# Refining a nanobody against a bacterial CBS domain-containing protein

Target, a bacterial CBS domain-containing protein: MTIRNWGPVRDCMRTDVTEVDGRLDVLTALKTMKKVGATSLIVKRRDENDEYGMVLFSDIAKEVIAKNRAPERVNVYEIMSKPILTVRPDMEIRYCARLFENFGISHAPVVEDDKIIGMVSYYLLVLHGLPDLD

Starting binder, a nanobody: QVQLVESGGGLVQPGGRLRLSCAASGFILSIQYMQWYRQSPGTERELVAAIFVAGGITDYGDSVKGRFTISRDNAKTTVYLEMNSLKPEDTATYYCSAQTSRRDYWGRGTQVTVSS

Predicted structure:
Amino acid sequence: MTIRNWGPVRDCMRTDVTEVDGRLDVLTALKTMKKVGATSLIVKRRDENDEYGMVLFSDIAKEVIAKNRAPERVNVYEIMSKPILTVRPDMEIRYCARLFENFGISHAPVVEDDKIIGMVSYYLLVLHGLPDLD
Amino acid sequence: QVQLVESGGGLVQPGGRLRLSCAASGFILSIQYMQWYRQSPGTERELVAAIFVAGGITDYGDSVKGRFTISRDNAKTTVYLEMNSLKPEDTATYYCSAQTSRRDYWGRGTQVTVSS
Repeated sequence: MTIRNWGPVRDCMRTDVTEVDGRLDVLTALKTMKKVGATSLIVKRRDENDEYGMVLFSDIAKEVIAKNRAPERVNVYEIMSKPILTVRPDMEIRYCARLFENFGISHAPVVEDDKIIGMVSYYLLVLHGLPDLD
Repeated sequence: QVQLVESGGGLVQPGGRLRLSCAASGFILSIQYMQWYRQSPGTERELVAAIFVAGGITDYGDSVKGRFTISRDNAKTTVYLEMNSLKPEDTATYYCSAQTSRRDYWGRGTQVTVSS
């Protein structure tokens, strides 16, 4: 079977993006992620000249669990990725997947007109982007 | 702010070659990757080539792979598209784009016409 018409990131992205303050502790951030079923959080800019950040489960595993730190004593800004690589909503998922591999990332915010409109991940590319899974 | 200016388009015969340039200015250190897209009237825009600032990794659209080459200058301010073995179906407006953490930036485009 040949798949000739791969859809855009817009068709598989998650639009309920959660943003948190960088001073939030990791334990509270984890509770938020669990509650909303999120695998990532966007970290708010401190002002209009700042950049967004992002925190993944893998960041928490690497920077908190692996280092034997207390999650309630670590702030999100200490472990976040910043700046973050972003993608366009009309990018075909093939190229999004290649971008992820080339940069060694698994998640990216979807940005349109200077606004974060969603979030995409390997999970979403595969489970929501491939045809005929539902 | 990032500004992009494309140049180098024109009329060329089938089998010919052209070199497109995209000059970037402004906050160029914020650029994570740059791309060339093309669009013919009545069609959707398609990826032609991409180059990643870190490591110089490249990717190409399937229809141009092996014929086109994307590269950057040493100062990282200009991106090139070397187009070889041009075909009539390569006729399009070619656009340069730059992606940052916040948004994409686009040039105005340069026309490439391949005809005998």

The site on the target combined helical residues (Y95, R98, L99, N102, F103), a mostly nonpolar stretch from I84 to V87 followed by R88, and charged loops around E51 and D114. Both chains are numbered sequentially, so nanobody positions follow no antibody scheme. All structures and effects described here were predicted by computer and assessed at the interface, not measured. Every change was made in the binder, on the running best.

## 1. Y33→W and R102→S

The predicted effect of Y33→W with R102→S was negative. In CDR1, Y33 had rested on target L85 and L99 and hydrogen-bonded to the backbone of target T86. In CDR3, R102 had formed a salt bridge with target E51 and hydrogen bonds to the backbone of target E48 and D50, despite lying near the positive target R45. The variant had no reliable pose, so neither the added bulk nor the lost charge could be singled out.

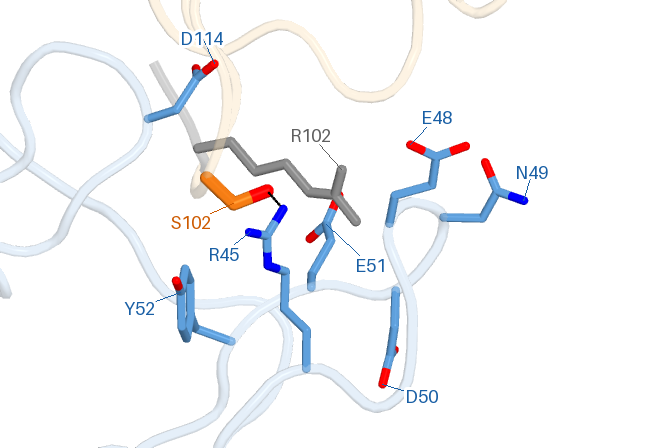
R102→S near target R45, E48, D50 and E51, with the old side chain gray, the new one orange and target residues blue. Here and below, any dashes link polar atoms that lie close in one sampled model; the text goes by what most predictions agree on, which may be fewer bonds.

## 2. R103→K and D104→R

With R103→K and D104→R in CDR3, predicted affinity was lower. R103 had only grazed target V111 and D114, whereas D104 had made a salt bridge with target R88. An arginine at 104 would face a like charge, a plausible cost, although the new binding geometry was uncertain.

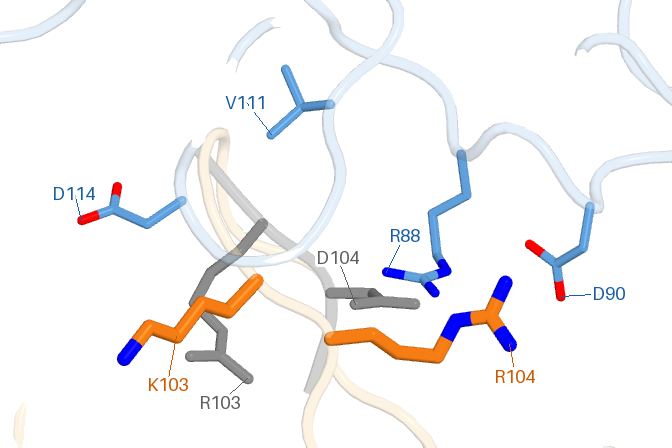
D104→R and R103→K with target R88, D90, V111 and D114.

## 3. Y33→D

The Y33→D variant was predicted to bind worse. Its placement was unreliable, but the chemistry suggests a cause: aspartate is short and charged, a poor substitute for an aromatic ring lying against target L85 and L99.

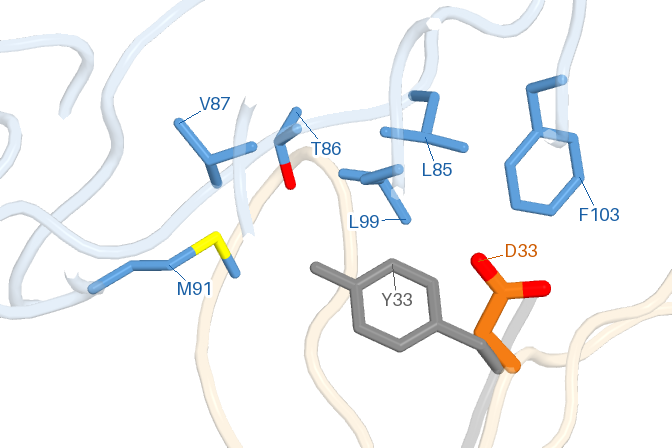
Y33→D, laid onto the earlier design's pose, with target L85, T86 and L99.

## 4. Y33→W and R102→I

Combining Y33→W with R102→I was computed to be unfavorable. Tryptophan lacks the tyrosine hydroxyl, and isoleucine cannot reproduce arginine's polar contacts with the acidic target loop around E51. With no dependable pose, the two possible costs could not be separated.

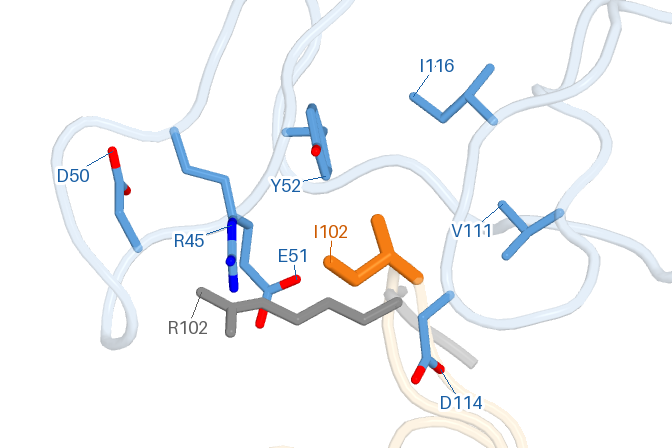
R102→I with target R45, D50, E51 and D114.

## 5. R102→K

The modelled interaction got weaker with R102→K, and the complex was poorly defined. Lysine keeps the charge that may be repelled by target R45 but has fewer hydrogen-bond donors than arginine. It may therefore have kept the drawback while giving up bonds to the target backbone.

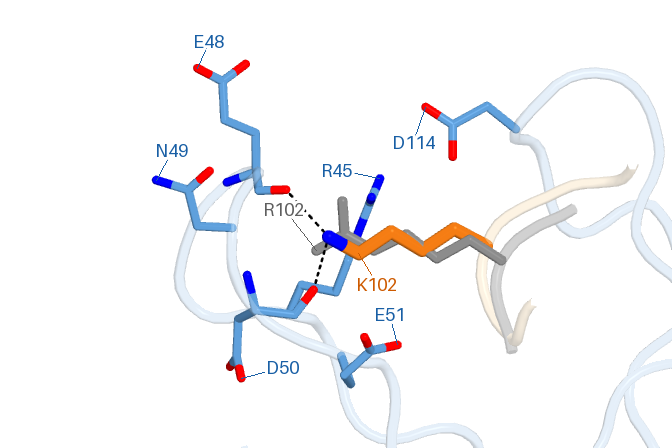
R102→K with target R45, E48, D50 and E51.

## 6. Y33→V and D59→V

Y33→V together with D59→V lowered predicted affinity. Valine at 33 offers less surface for the target leucines, and valine at 59, in CDR2, cannot form the salt bridge that D59 had made with target R98. Either loss could have mattered; the structure was too uncertain to tell.

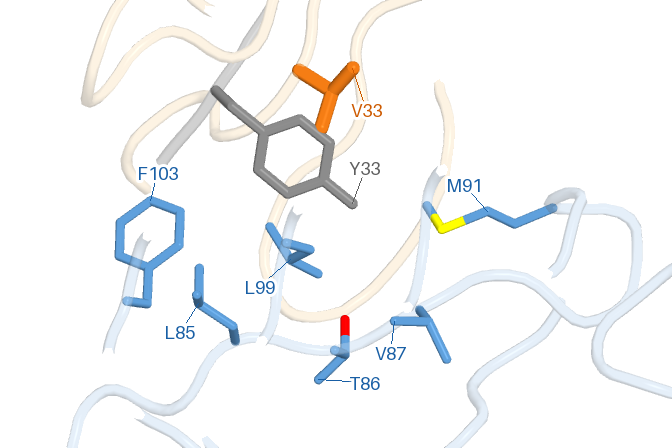
Y33→V with target L85, T86, L99 and F103.

## 7. D59→G and R102→K

D59→G with R102→K also had a negative predicted effect and gave no trustworthy pose. Glycine removed the side chain that had paired with target R98. Because R102→K had been unfavorable alone, this variant revealed little about position 59.

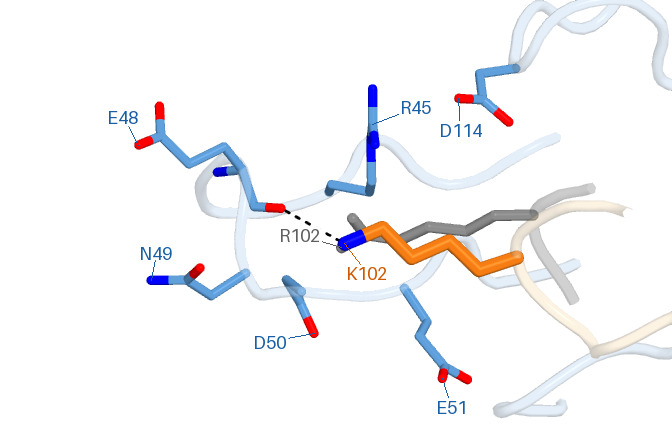
R102→K beside target R45, E48, E51 and D114.

## 8. I28→T and D104→T

The variant carrying I28→T and D104→T was predicted to bind better and became the running best. Position 28, in CDR1, had no lasting target contact before or after. T104 still lay against target R88 without the former salt bridge, and binder Q32 gained a hydrogen bond to the backbone of target T86. A small neutral residue evidently could serve at 104, though neither change could be credited alone.

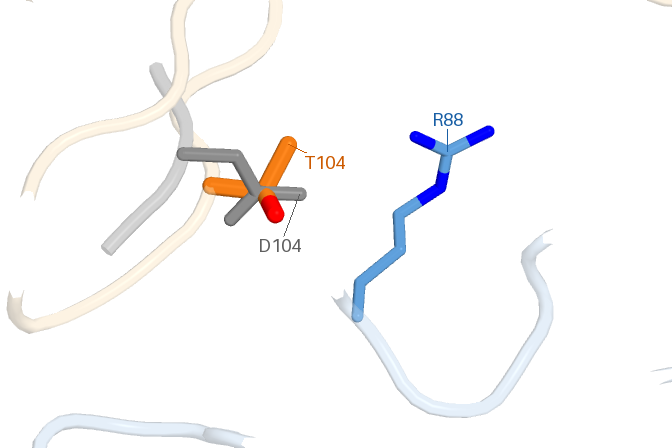
D104→T beside target R88.

## 9. S101→Q and T104→W

Predicted affinity was much lower with S101→Q and T104→W in CDR3. S101 had hydrogen-bonded to target E51, and T104 had sat against target R88. Both replacements are larger and may have crowded the loop, but no reliable structure emerged to confirm this.

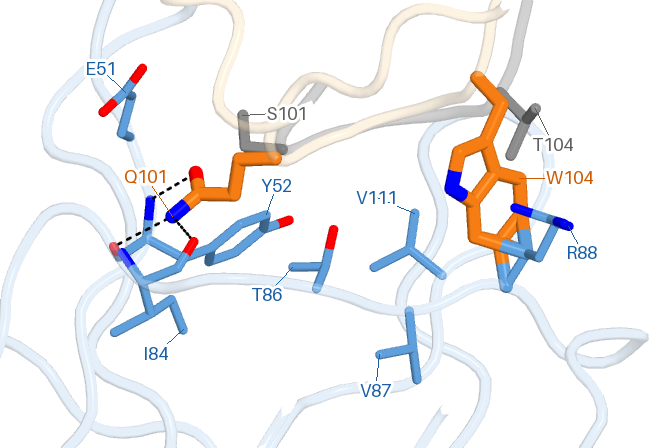
S101→Q and T104→W with target E51, Y52, T86 and R88.

## 10. Y33→W and S101→H

Y33→W paired with S101→H was computed to be strongly unfavorable. Y33 had by now been touching target M91 as well as L85 and L99, and S101 had been bonded to target E51. The bulkier rings may have fitted neither place, although their positions remained unresolved.

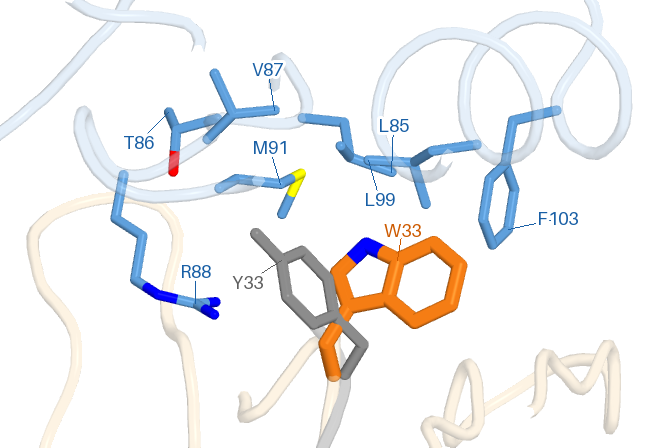
Y33→W, laid onto the earlier design's pose, with target L85, T86, M91 and L99.

## 11. Y33→H and R103→Y

The modelled interaction became far weaker with Y33→H and R103→Y, leaving the docking in doubt. Histidine is smaller and more polar than the tyrosine that had covered the target leucines. In the running best, R103 had formed a salt bridge with target D113, which a neutral tyrosine could not keep.

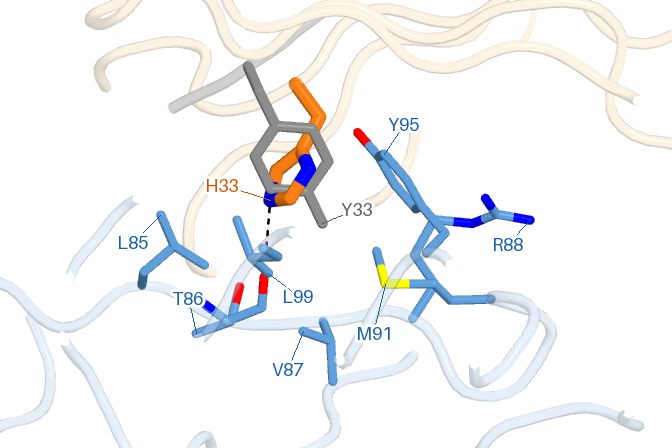
Y33→H with target L85, T86, M91 and L99.

## 12. L29→I and S30→R

L29→I and S30→R in CDR1 had a positive predicted effect, and both were carried forward. Position 29 only brushed target E51 with either side chain, and position 30 held no steady contact as serine or arginine. Elsewhere, the backbone of binder Y60 gained a hydrogen bond to target R98, while binder R102 lost its bond to the backbone of target D50. These contacts did not clearly explain the gain.

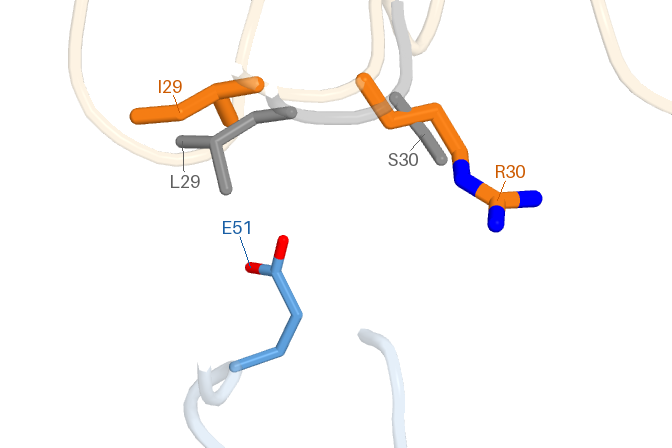
L29→I and S30→R near target E51.

## 13. R102→T

With R102→T, predicted affinity was much higher, and the variant became the running best. R102 had by this stage been forming a salt bridge with target D114 and a hydrogen bond to the backbone of target E48, while still close to target R45. Threonine gave up those interactions but kept the packing and backbone-to-backbone hydrogen bond with D114, and made a further hydrogen bond to that residue. Binder Q32 also gained a bond to target E51, and binder Y33 regained contact with target L85.

Removing the repulsion from target R45 while retaining a short polar partner for target D114 probably explains the gain. Lysine would have kept that repulsion, and serine and isoleucine had been tested only alongside Y33→W.

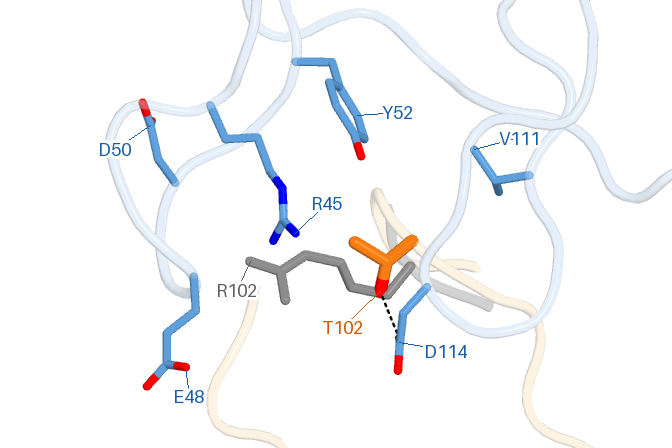
R102→T with target R45, E48 and D114.

## 14. Q35→K and I57→L

The Q35→K and I57→L variant was predicted to bind far worse. Q35, in CDR1, had made only marginal contact with target M91, while I57, in CDR2, had leaned on target N102 and F103. A new charge near methionine or an altered fit against the helix could have been responsible, but the pose was too doubtful to decide.

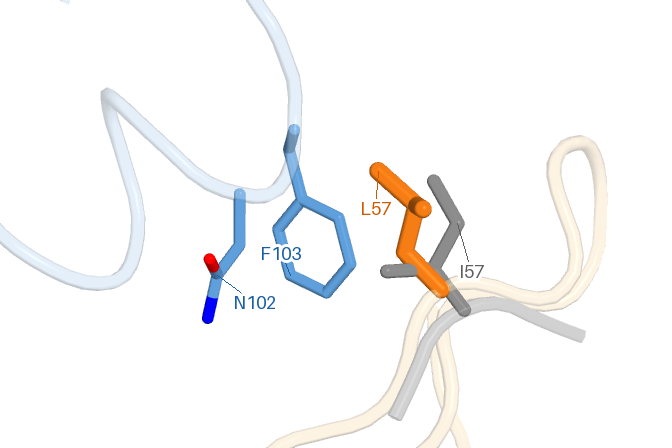
I57→L with target N102 and F103.

## 15. R30→G and S101→Q

R30→G with S101→Q had a strongly negative predicted effect. In the running best, R30 had come to form a salt bridge with target E51, which glycine lost. S101 had rested on target Y52; glutamine also reached target E51 and T86 and hydrogen-bonded to the backbone of target Y52 and I84. However, binder Q32 lost its bond to target E51, and framework residues Y37 and L47 lost contacts with target Y95. The new contacts, including a salt bridge from binder D62 to target R94, apparently did not repay these losses.

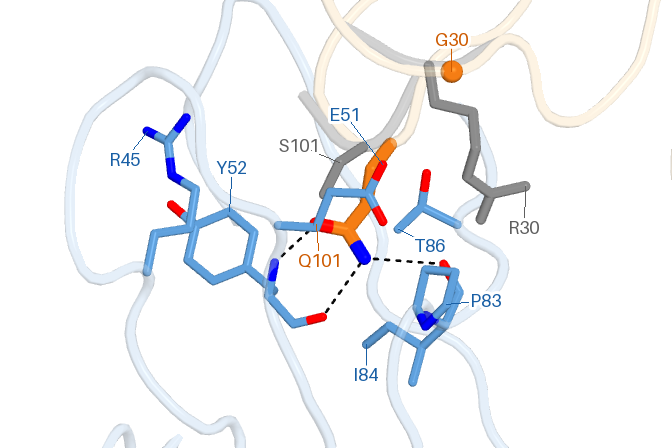
S101→Q and R30→G with target E51, Y52, I84 and T86.

## 16. R103→K

R103→K alone made the modelled interaction much weaker. Arginine had lain against target D113 and formed a salt bridge with target D114, whereas lysine merely touched D114. Binder D62 gained a salt bridge with target R94, but Y33 lost its packing on target L85, and Y37 and L47 lost contacts with target Y95. Charge alone was insufficient, suggesting that arginine's broad guanidinium group helped seat the whole binder.

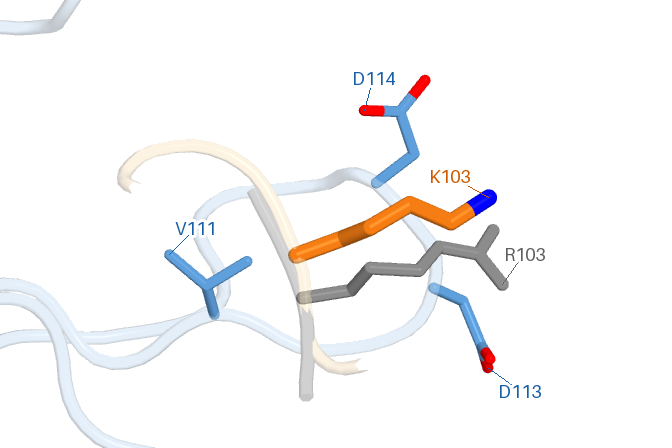
R103→K with target V111, D113 and D114.

## The final design and what the target favors

The best design was variant 13, which carried I28→T, L29→I, S30→R, R102→T and D104→T. It was predicted to bind far better than the start, with a confidently modelled interface.

Final sequence: QVQLVESGGGLVQPGGRLRLSCAASGFTIRIQYMQWYRQSPGTERELVAAIFVAGGITDYGDSVKGRFTISRDNAKTTVYLEMNSLKPEDTATYYCSAQTSTRTYWGRGTQVTVSS

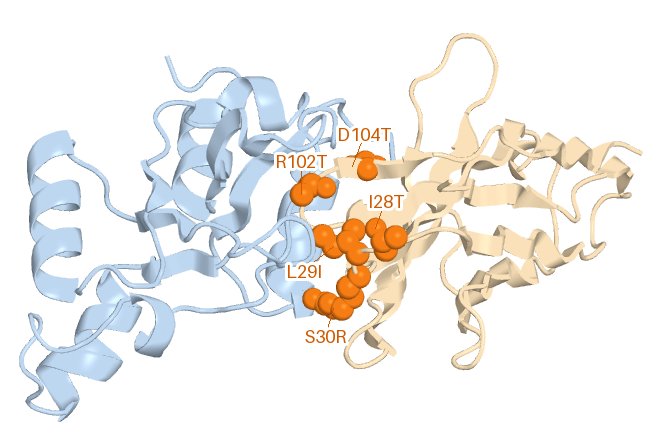
The final complex, with the target pale blue, the binder pale orange and side chains that differ from the start as orange spheres.

The predictions favored a nonpolar core, with binder Y33, F52 and I57 covering target L85, L99 and F103, and framework Y37 and L47 against target Y95. Binder Q32, Y33, Q99 and T100 supplied hydrogen bonds to target T86. Every variant that replaced Y33 fared worse, although only aspartate was tested alone.

The clearest predicted preferences lay in CDR3: a small, neutral hydrogen-bonding threonine at 102 and an arginine at 103, both facing target D114. With less direct support, the predictions also favored small residues at binder 101 and 104, arginine at 30 for target E51, and aspartate at 59 for target R98. They argued against lysine at 102 or 103, bulky side chains at 101 or 104, and positive charge beside target R45 or R88.